The target was an endonuclease domain-containing protein from Sphingomonadales.

Target sequence: MPTRDALLTSRARSLREQATGVEHKLWAKLRARQLMGAKFVRQFPAAGYIADFACREHMLIVELDGSQHFESAYDDVRTKALEAQSYTVLRFWNRDVIDNLEGVIGAIEAALLLAVQRWEERHKAGIGERAADD

Starting nanobody, numbered sequentially along the chain: QVQLQESGGGLVQAGDSLRLSCTTSGSLFRFFSMGWFRQAPGEEREFGASINMFGSTDYADSVKGRFTISRDNAKNTVYLQMNSLKAEDTAVYYCAAALGSAGRNKYYYDYWGQGTQVTVSS

Computed backbone of the complex, before any changes:
């Protein structure tokens, strides 16, 4: 029978391996511009936090969470800080990535589409204000 | 551009039932987490219920067992069935939406409706 120390070490290793596996599973779909040509990076520093994934071009952050319940006060500060730097933050539970990866990817694609629409709307307004450039 | 429109609010008596609806514009509804929040006069907007894009639901303790959230992706609509209404349920009810998971945290919801008044008289 395993010792008490061996059981605790096994639990910690299993939790770490599950988290790494979920991040790898999503990264395999995001890397190399394979999702709508968007460049994602991992472990991105922004607003004093480290985001799991980010696309700077579209100001999109994707966060994975093994906790199904975020602490409200801490989450508010983090979210406000990231949004103050113009990031849109998407969150997915680790279980949803494991069980519903296609749906998670679809939601990320939807976020990228909305980001393009926002850019186009601002560009039209800017073109109208800068008539006669060049 | 995502727009949310609530309907179904009104004046009812304690013990009555009421169903709220919230319709979204566009083709992205199936990817949204949807939530219902409520705000009584002079109070903060508080969580009522949520349903994610995969159908998983959550409820505030104060409404659990009485309220049911559901969604119909074909109609781009989320519903809140409110049974056994009490005077303390009187509030403006807001529909909210986010891509991805949002749960109970109102700051995770990016899109909000204008609200619909629910008044429960004793």
């Amino acid at each position: 029978m395993p010792t008490r120390d061996a059981l605790l070490t096994s639990r910690a290793r299993s939790l770490r391996e599950q988290a790494t596996g979920v991040e790898h599973k999503l990264w395999a779909k995001l890397r190399a511009r394979q999702l709508m040509g968007a460049k994602f990076v991992r472990q991105f520093p922004a607003a004093g936090y480290i985001a799991d994934f980010a696309c700077r071009e579209h100001m999109l952050i994707v966060e994975l969470d093994g906790s199904q319940h975020f602490e409200s006060a801490y989450d508010d500060v983090r979210t406000k800080a990231l949004e103050a730097q113009s990031y849109t933050v998407l969150r997915f539970w680790n279980r949803d990535v494991i069980d519903n990866l296609e749906g998670v990817i679809g939601a990320i694609e939807a976020a990228l589409l909305l980001a393009v629409q926002r850019w186009e709307e601002r560009h039209k307004a800017g073109i109208g204000e800068r008539a006669a450039d060049d | 551009q995502v727009q949310l429109q609530e309907s179904g609010g009104g004046l009812v008596q304690a013990g009555d039932s009421l169903r709220l609806s919230c319709t979204t514009s566009g083709s992205l509804f199936r990817f949204f987490s949807m939530g219902w929040f409520r705000q009584a006069p002079g109070e903060e907007r508080e969580f009522g219920a949520s349903i994610n894009m995969f159908g998983s639901t959550d409820y505030a303790d104060s409404v659990k067992g009485r309220f049911t959230i559901s969604r119909d992706n074909a109609k781009n609509t989320v519903y809140l069935q409110m049974n056994s209404l009490k005077a303390e349920d009187t509030a403006v009810y807001y529909c909210a939406a986010a891509l991805g998971s949002a749960g109970r945290n109102k700051y995770y919801y990016d899109y909000w409706g204008q609200g619909t008044q629910v008044t429960v008289s004793s």

All structures and binding effects described here were computed rather than measured.

The first design, F31Q+Y107N, reduced predicted binding. In CDR1, Phe31 had lain against Gly106, Ala107 and Ala110 on a target helix, and glutamine kept only the alanines. In CDR3, Tyr107 had rested on the target's Asp76 and Lys80, whereas asparagine just grazed Asp76. Losing aromatic surface at either site may have been costly, and the starting nanobody remained the template for further replacements.

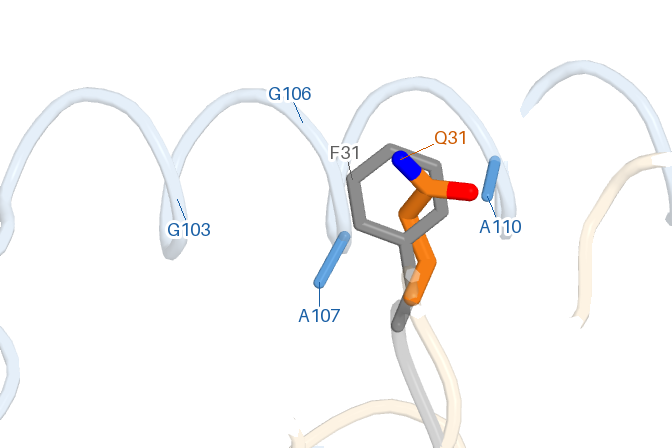
F31Q near target Gly106, Ala107 and Ala110, with the old side chain gray, the new one orange and target residues blue. Here and below, any dashes link polar atoms that lie close in one sampled model; the discussion ignores those that don't recur across predictions.

S101R, in CDR3, was predicted to stabilize the complex. Ser101 had touched the target's Trp93 and formed a backbone hydrogen bond with its Arg91. Arginine kept that bond, lay along the strand from Arg91 to Trp93 and reached target Asp65 to form a salt bridge. A long side chain with a charged tip probably suited this mix of aromatic and acidic neighbors. This design became the template.

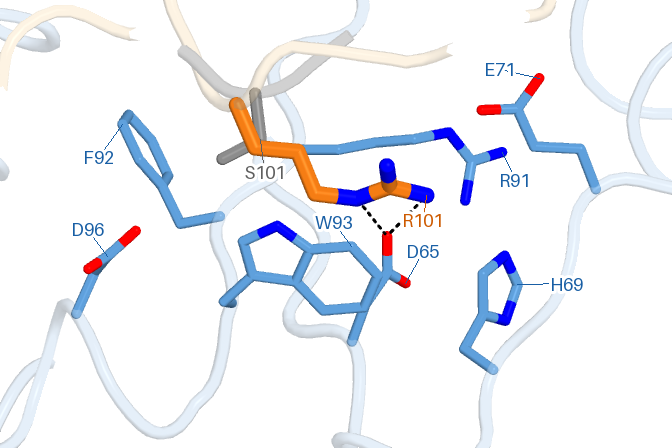
S101R beside target Asp65, Arg91, Phe92 and Trp93.

With F31Y+Y107G, predicted binding was essentially unchanged. Tyr31 covered the same target residues as phenylalanine, while Gly107 gave up the contact with target Lys80. The ring at binder position 107 thus seemed dispensable, which hinted that the earlier loss had come from Gln31. Neither replacement was kept.

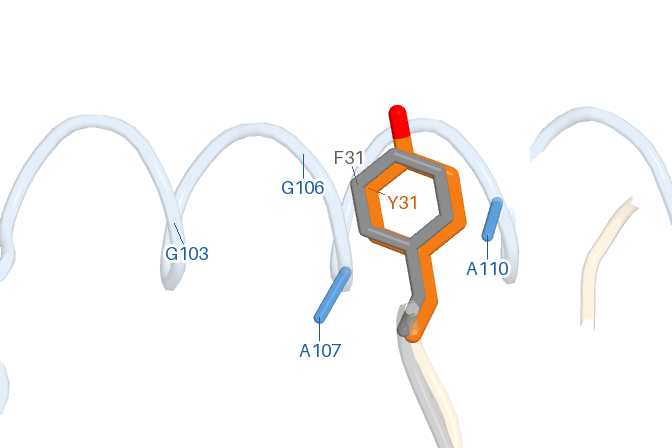
F31Y against target Gly106, Ala107 and Ala110.

L99V+Y111I, both in CDR3, greatly reduced predicted binding and was discarded. Leu99 had nestled among the target's Leu90, Ala110 and Ala111, and the shorter valine traded Ala110 for Ala107. Tyr111 had brushed target Leu114 and Arg118, but isoleucine made no lasting contact, and the binder's Val2 also left Leu114. Poorer coverage of this hydrophobic patch was a plausible cause, though either replacement could have been responsible.

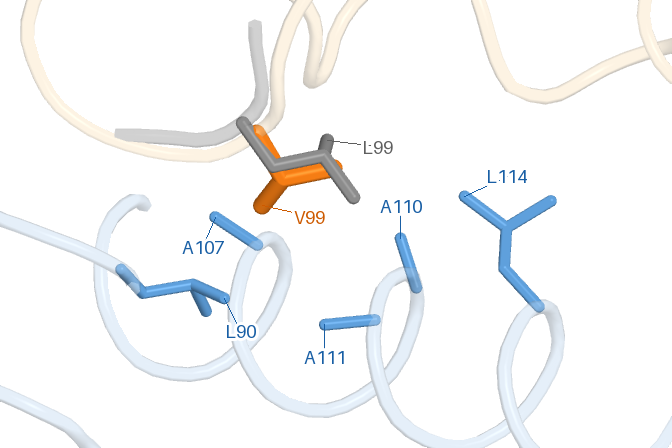
L99V among target Leu90, Ala107, Ala110 and Ala111.

The CDR1 replacement L28F left predicted binding about the same. Phenylalanine preserved the leucine's contacts with target Ala110 and Leu114 and extended to Leu113. The site apparently accepted either hydrophobic side chain without rewarding extra size, so the template kept Leu28.

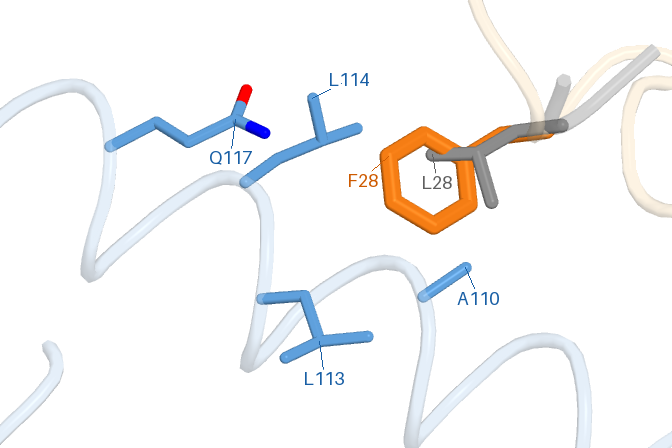
L28F beside target Ala110, Leu113 and Leu114.

F31Y+G100W was predicted to destabilize the complex severely. In CDR3, Gly100 had sat lightly against target Arg91 and Phe92. Tryptophan instead occupied the patch of Leu90, Ala110, Ala111 and Leu114, and the nanobody shifted, losing target contacts at its Val2, Leu28 and Met53. Tyr31 also missed target Gly106. Since F31Y had been tolerated earlier, the bulky tryptophan was the likelier cause. Neither was retained.

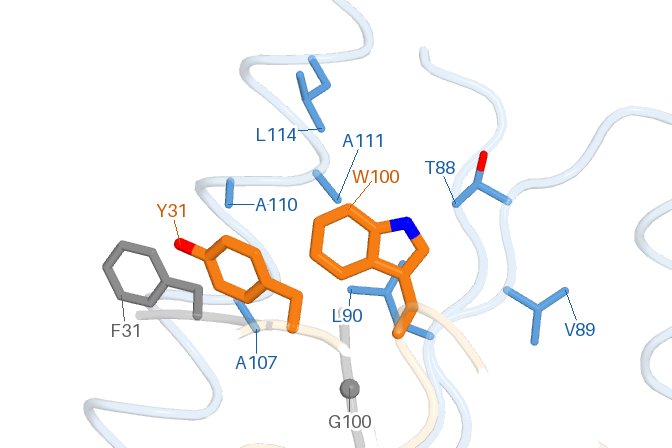
G100W and F31Y with target Leu90, Ala107, Ala110, Ala111 and Leu114.

Predicted binding fell sharply with L99R, which was dropped. Arginine abandoned the leucine's place among target Leu90, Ala110 and Ala111, turning toward Thr79, Glu83 and Val89 and forming a salt bridge with Glu83. The new charge pair apparently could not compensate for vacating the hydrophobic site.

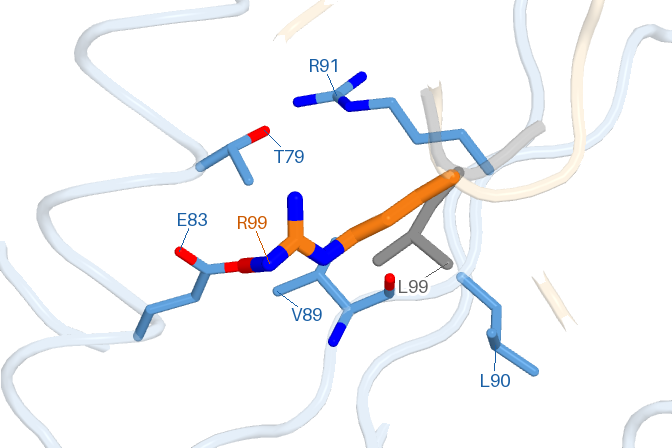
L99R near target Thr79, Glu83 and Val89, with the old binder laid onto the new pose.

The CDR3 pair Y108R+D110S improved predicted binding. Tyr108 had leaned on target Glu71 and Arg91, while arginine lay against Thr79 and formed salt bridges with Asp76 and Glu83. Asp110 had placed a negative charge near that same Glu83, and serine removed it without making a steady contact. The binder's Arg101 also gained a salt bridge to target Asp75. Both replacements plausibly suited this acidic helix, though their shares could not be separated, and both entered the template.

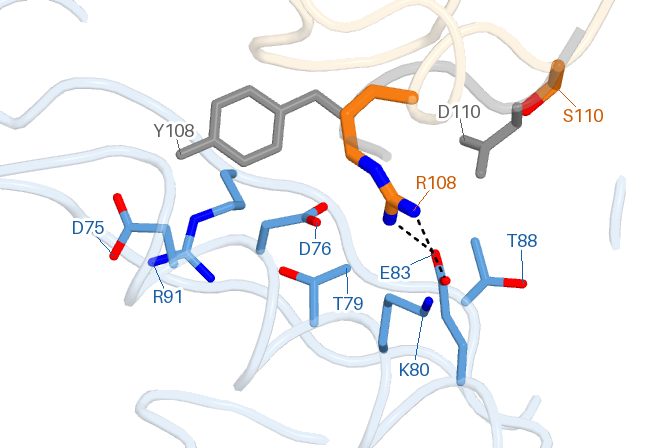
Y108R and D110S near target Asp76, Thr79 and Glu83.

M53Q+Y107G made no clear difference to predicted binding. In CDR2, Met53 had rested on target Gly103, and glutamine hydrogen-bonded to that residue's backbone instead. Binder position 107 had no steady target contact as either tyrosine or glycine, consistent with its side chain mattering little. The template stayed as it was.

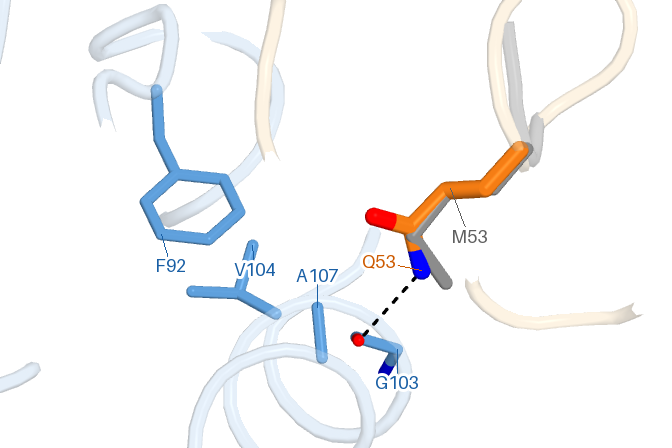
M53Q beside target Gly103, Val104 and Ala107.

Predicted binding was also unchanged by F54L+R101Y, which was not adopted. The CDR2 residue Phe54 had covered target Asp96, Asn100 and Gly103, but leucine reached only Asn100. Tyr101 lost the arginine's salt bridges to target Asp65 and Asp75, yet still lay on Arg91 and Trp93 and added a hydrogen bond to Glu71. It also removed a positive charge from beside Arg91. A large side chain with a polar tip could apparently stand in for arginine.

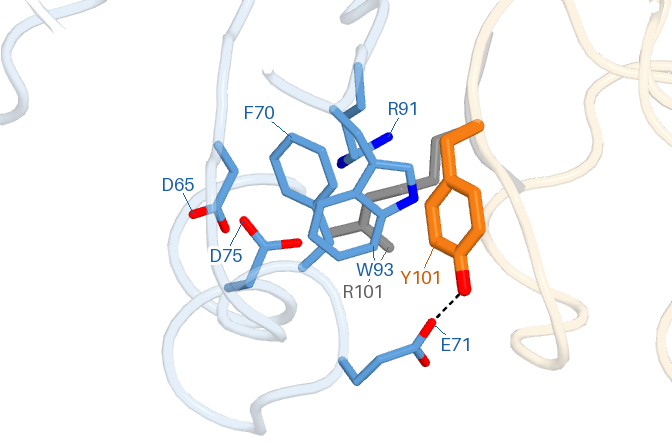
R101Y among target Glu71, Arg91 and Trp93.

G100Y+R101F reduced predicted binding drastically and was set aside. The template's Gly100 and Arg101 had run along the target strand at Arg91, but the new design could not be placed reliably, so no contacts could explain the result. Crowding at binder position 100 would fit the earlier tryptophan design, although Phe101 also lacked a polar tip.

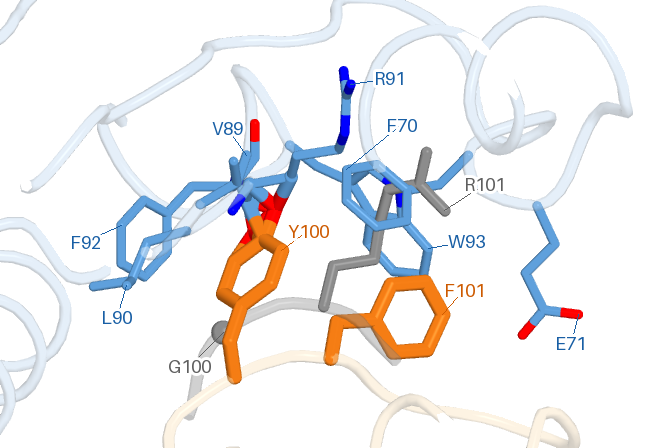
R101F and G100Y with target Leu90, Arg91, Phe92 and Trp93.

F54Y+N105G was predicted to destabilize the complex. Tyr54 stayed on target Asn100 and Gly103 and hydrogen-bonded to the Asn100 backbone, but left Asp96. In CDR3, Gly105 lost the asparagine's hydrogen bond to target Asp76, and the binder's Arg108 lost its salt bridge to Glu83. A looser hold on the acidic helix may have been responsible, though neither replacement was tested alone. The template was retained.

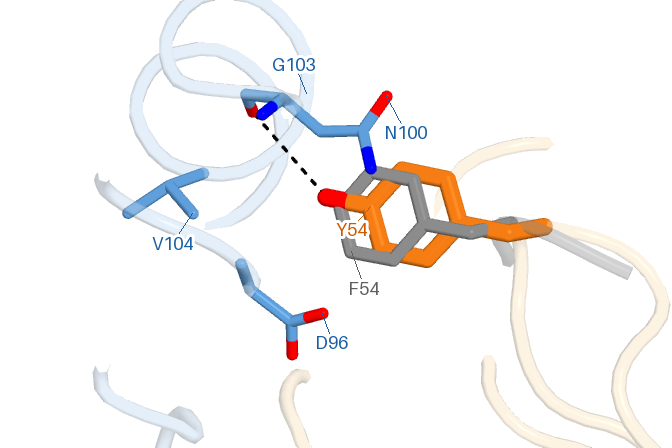
F54Y beside target Asp96, Asn100 and Gly103.

The reversion R101S caused a large drop in predicted binding. Serine kept the backbone bond to target Arg91 and formed hydrogen bonds with Trp93 and Asp96, but lost the salt bridges to Asp65 and Asp75 and the side-chain packing on Arg91. Given that tyrosine had been tolerated, serine probably lacked the reach to cover the strand and meet the acidic residues beyond it. Arg101 stayed.

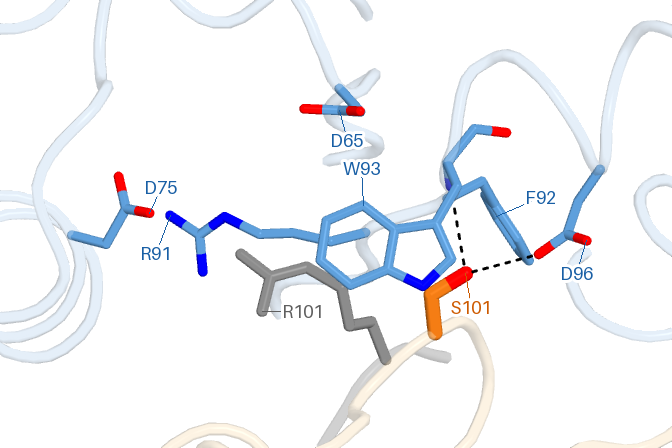
R101S among target Asp65, Asp75, Arg91, Trp93 and Asp96.

M53Q on its own left predicted binding unchanged and was not carried forward. Glutamine again exchanged the methionine's packing on target Gly103 for a hydrogen bond to its backbone. Polar groups must shed water to form such bonds, which may explain the even trade.

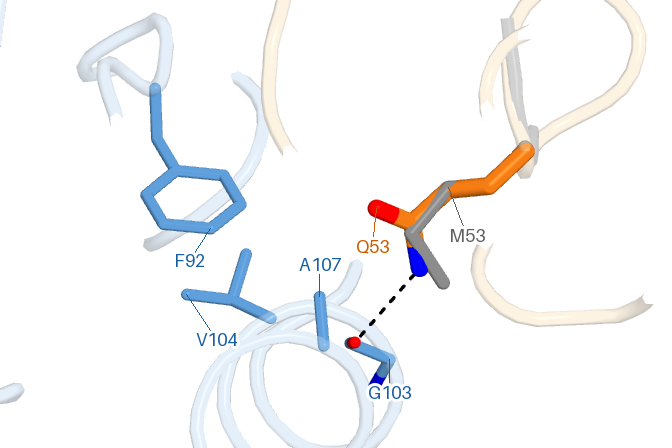
M53Q near target Phe92, Gly103 and Val104.

F54W+L99I was predicted neither to stabilize nor to destabilize the complex. Trp54 kept the phenylalanine's contacts and added target Val104. Ile99 held target Leu90, Ala110 and Ala111, as leucine had, and added Ala107. Unlike valine or arginine, isoleucine matched leucine in both size and hydrophobicity, which probably preserved the fit. The template did not change.

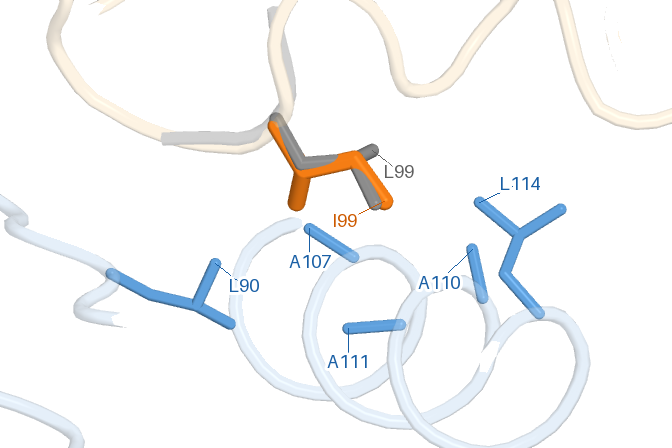
L99I among target Leu90, Ala107, Ala110 and Ala111.

With L28F+F54A, predicted binding stayed about level, and neither replacement was kept. Phe28 again added target Leu113, while Ala54 lost the ring's contacts with target Asp96, Asn100 and Gly103. Because L28F alone had been neutral on an earlier template, Phe54 probably contributed less than its contacts suggested.

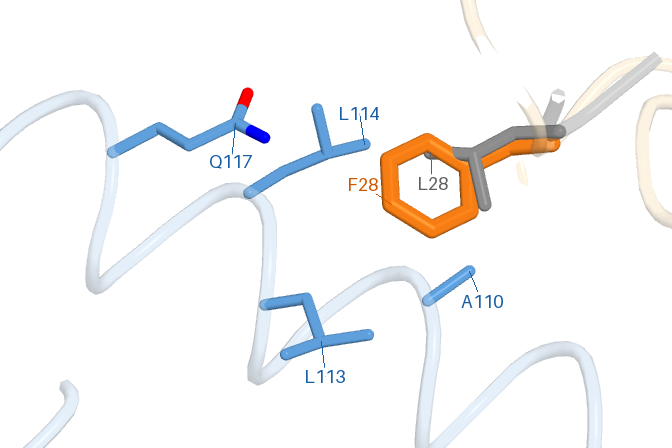
L28F against target Ala110, Leu113 and Leu114.

M53Q+A98K improved predicted binding and became the template. Gln53 again replaced packing on target Gly103 with a hydrogen bond to its backbone. At the base of CDR3, neither Ala98 nor Lys98 touched the target steadily, and the binder's Arg108 lost its salt bridge to target Asp76. As M53Q alone had been neutral, the gain pointed to Lys98, by itself or together with Gln53. The contacts did not explain it, though an effect on loop shape or overall charge was possible.

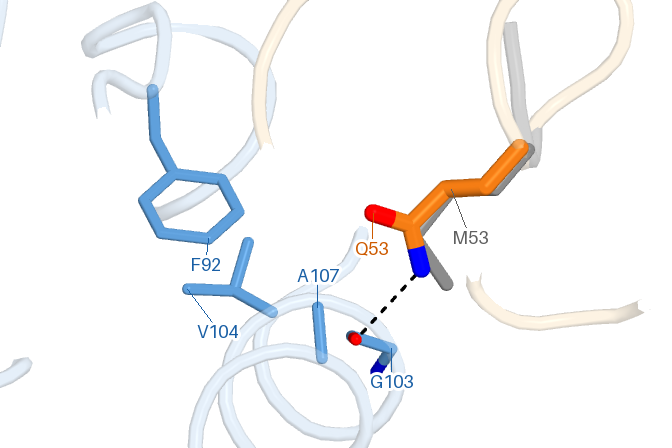
M53Q next to target Gly103, Val104 and Ala107.

That design was the best overall. It carried M53Q+A98K+S101R+Y108R+D110S, had a confidently modelled interface, and showed greatly improved predicted binding over the starting nanobody.

Final sequence: QVQLQESGGGLVQAGDSLRLSCTTSGSLFRFFSMGWFRQAPGEEREFGASINQFGSTDYADSVKGRFTISRDNAKNTVYLQMNSLKAEDTAVYYCAAKLGRAGRNKYRYSYWGQGTQVTVSS

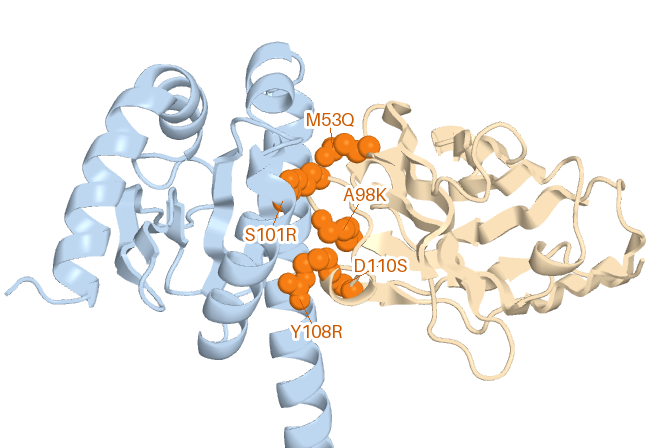
The whole final complex, with the target pale blue, the binder pale orange and side chains that differ from the start as orange spheres.

Taken together, the predictions favored a binder that covered the target's hydrophobic patch and complemented its acidic side. Against target Leu90, Ala110 and Ala111, binder position 99 called for leucine or a similar residue such as isoleucine. Leucine or phenylalanine at 28 and an aromatic ring at 31 suited the helix running from target Gly106 to Leu114. Along the strand at target Arg91 to Trp93, the predictions favored glycine at binder position 100 and a long, polar-tipped side chain at 101, where arginine reached target Asp65 and Asp75. Facing target Asp76 and Glu83, they favored Arg108 together with a neutral residue at 110, and possibly keeping Asn105. Lys98 paired with Gln53 was also favored, while binder positions 54 and 107 tolerated even very small residues.

The changes to avoid, by these predictions, were a charge at binder position 99 and serine at 101. Bulk at 100, valine at 99, isoleucine at 111 and glutamine at 31 were also suspect, although each was tested only alongside another replacement.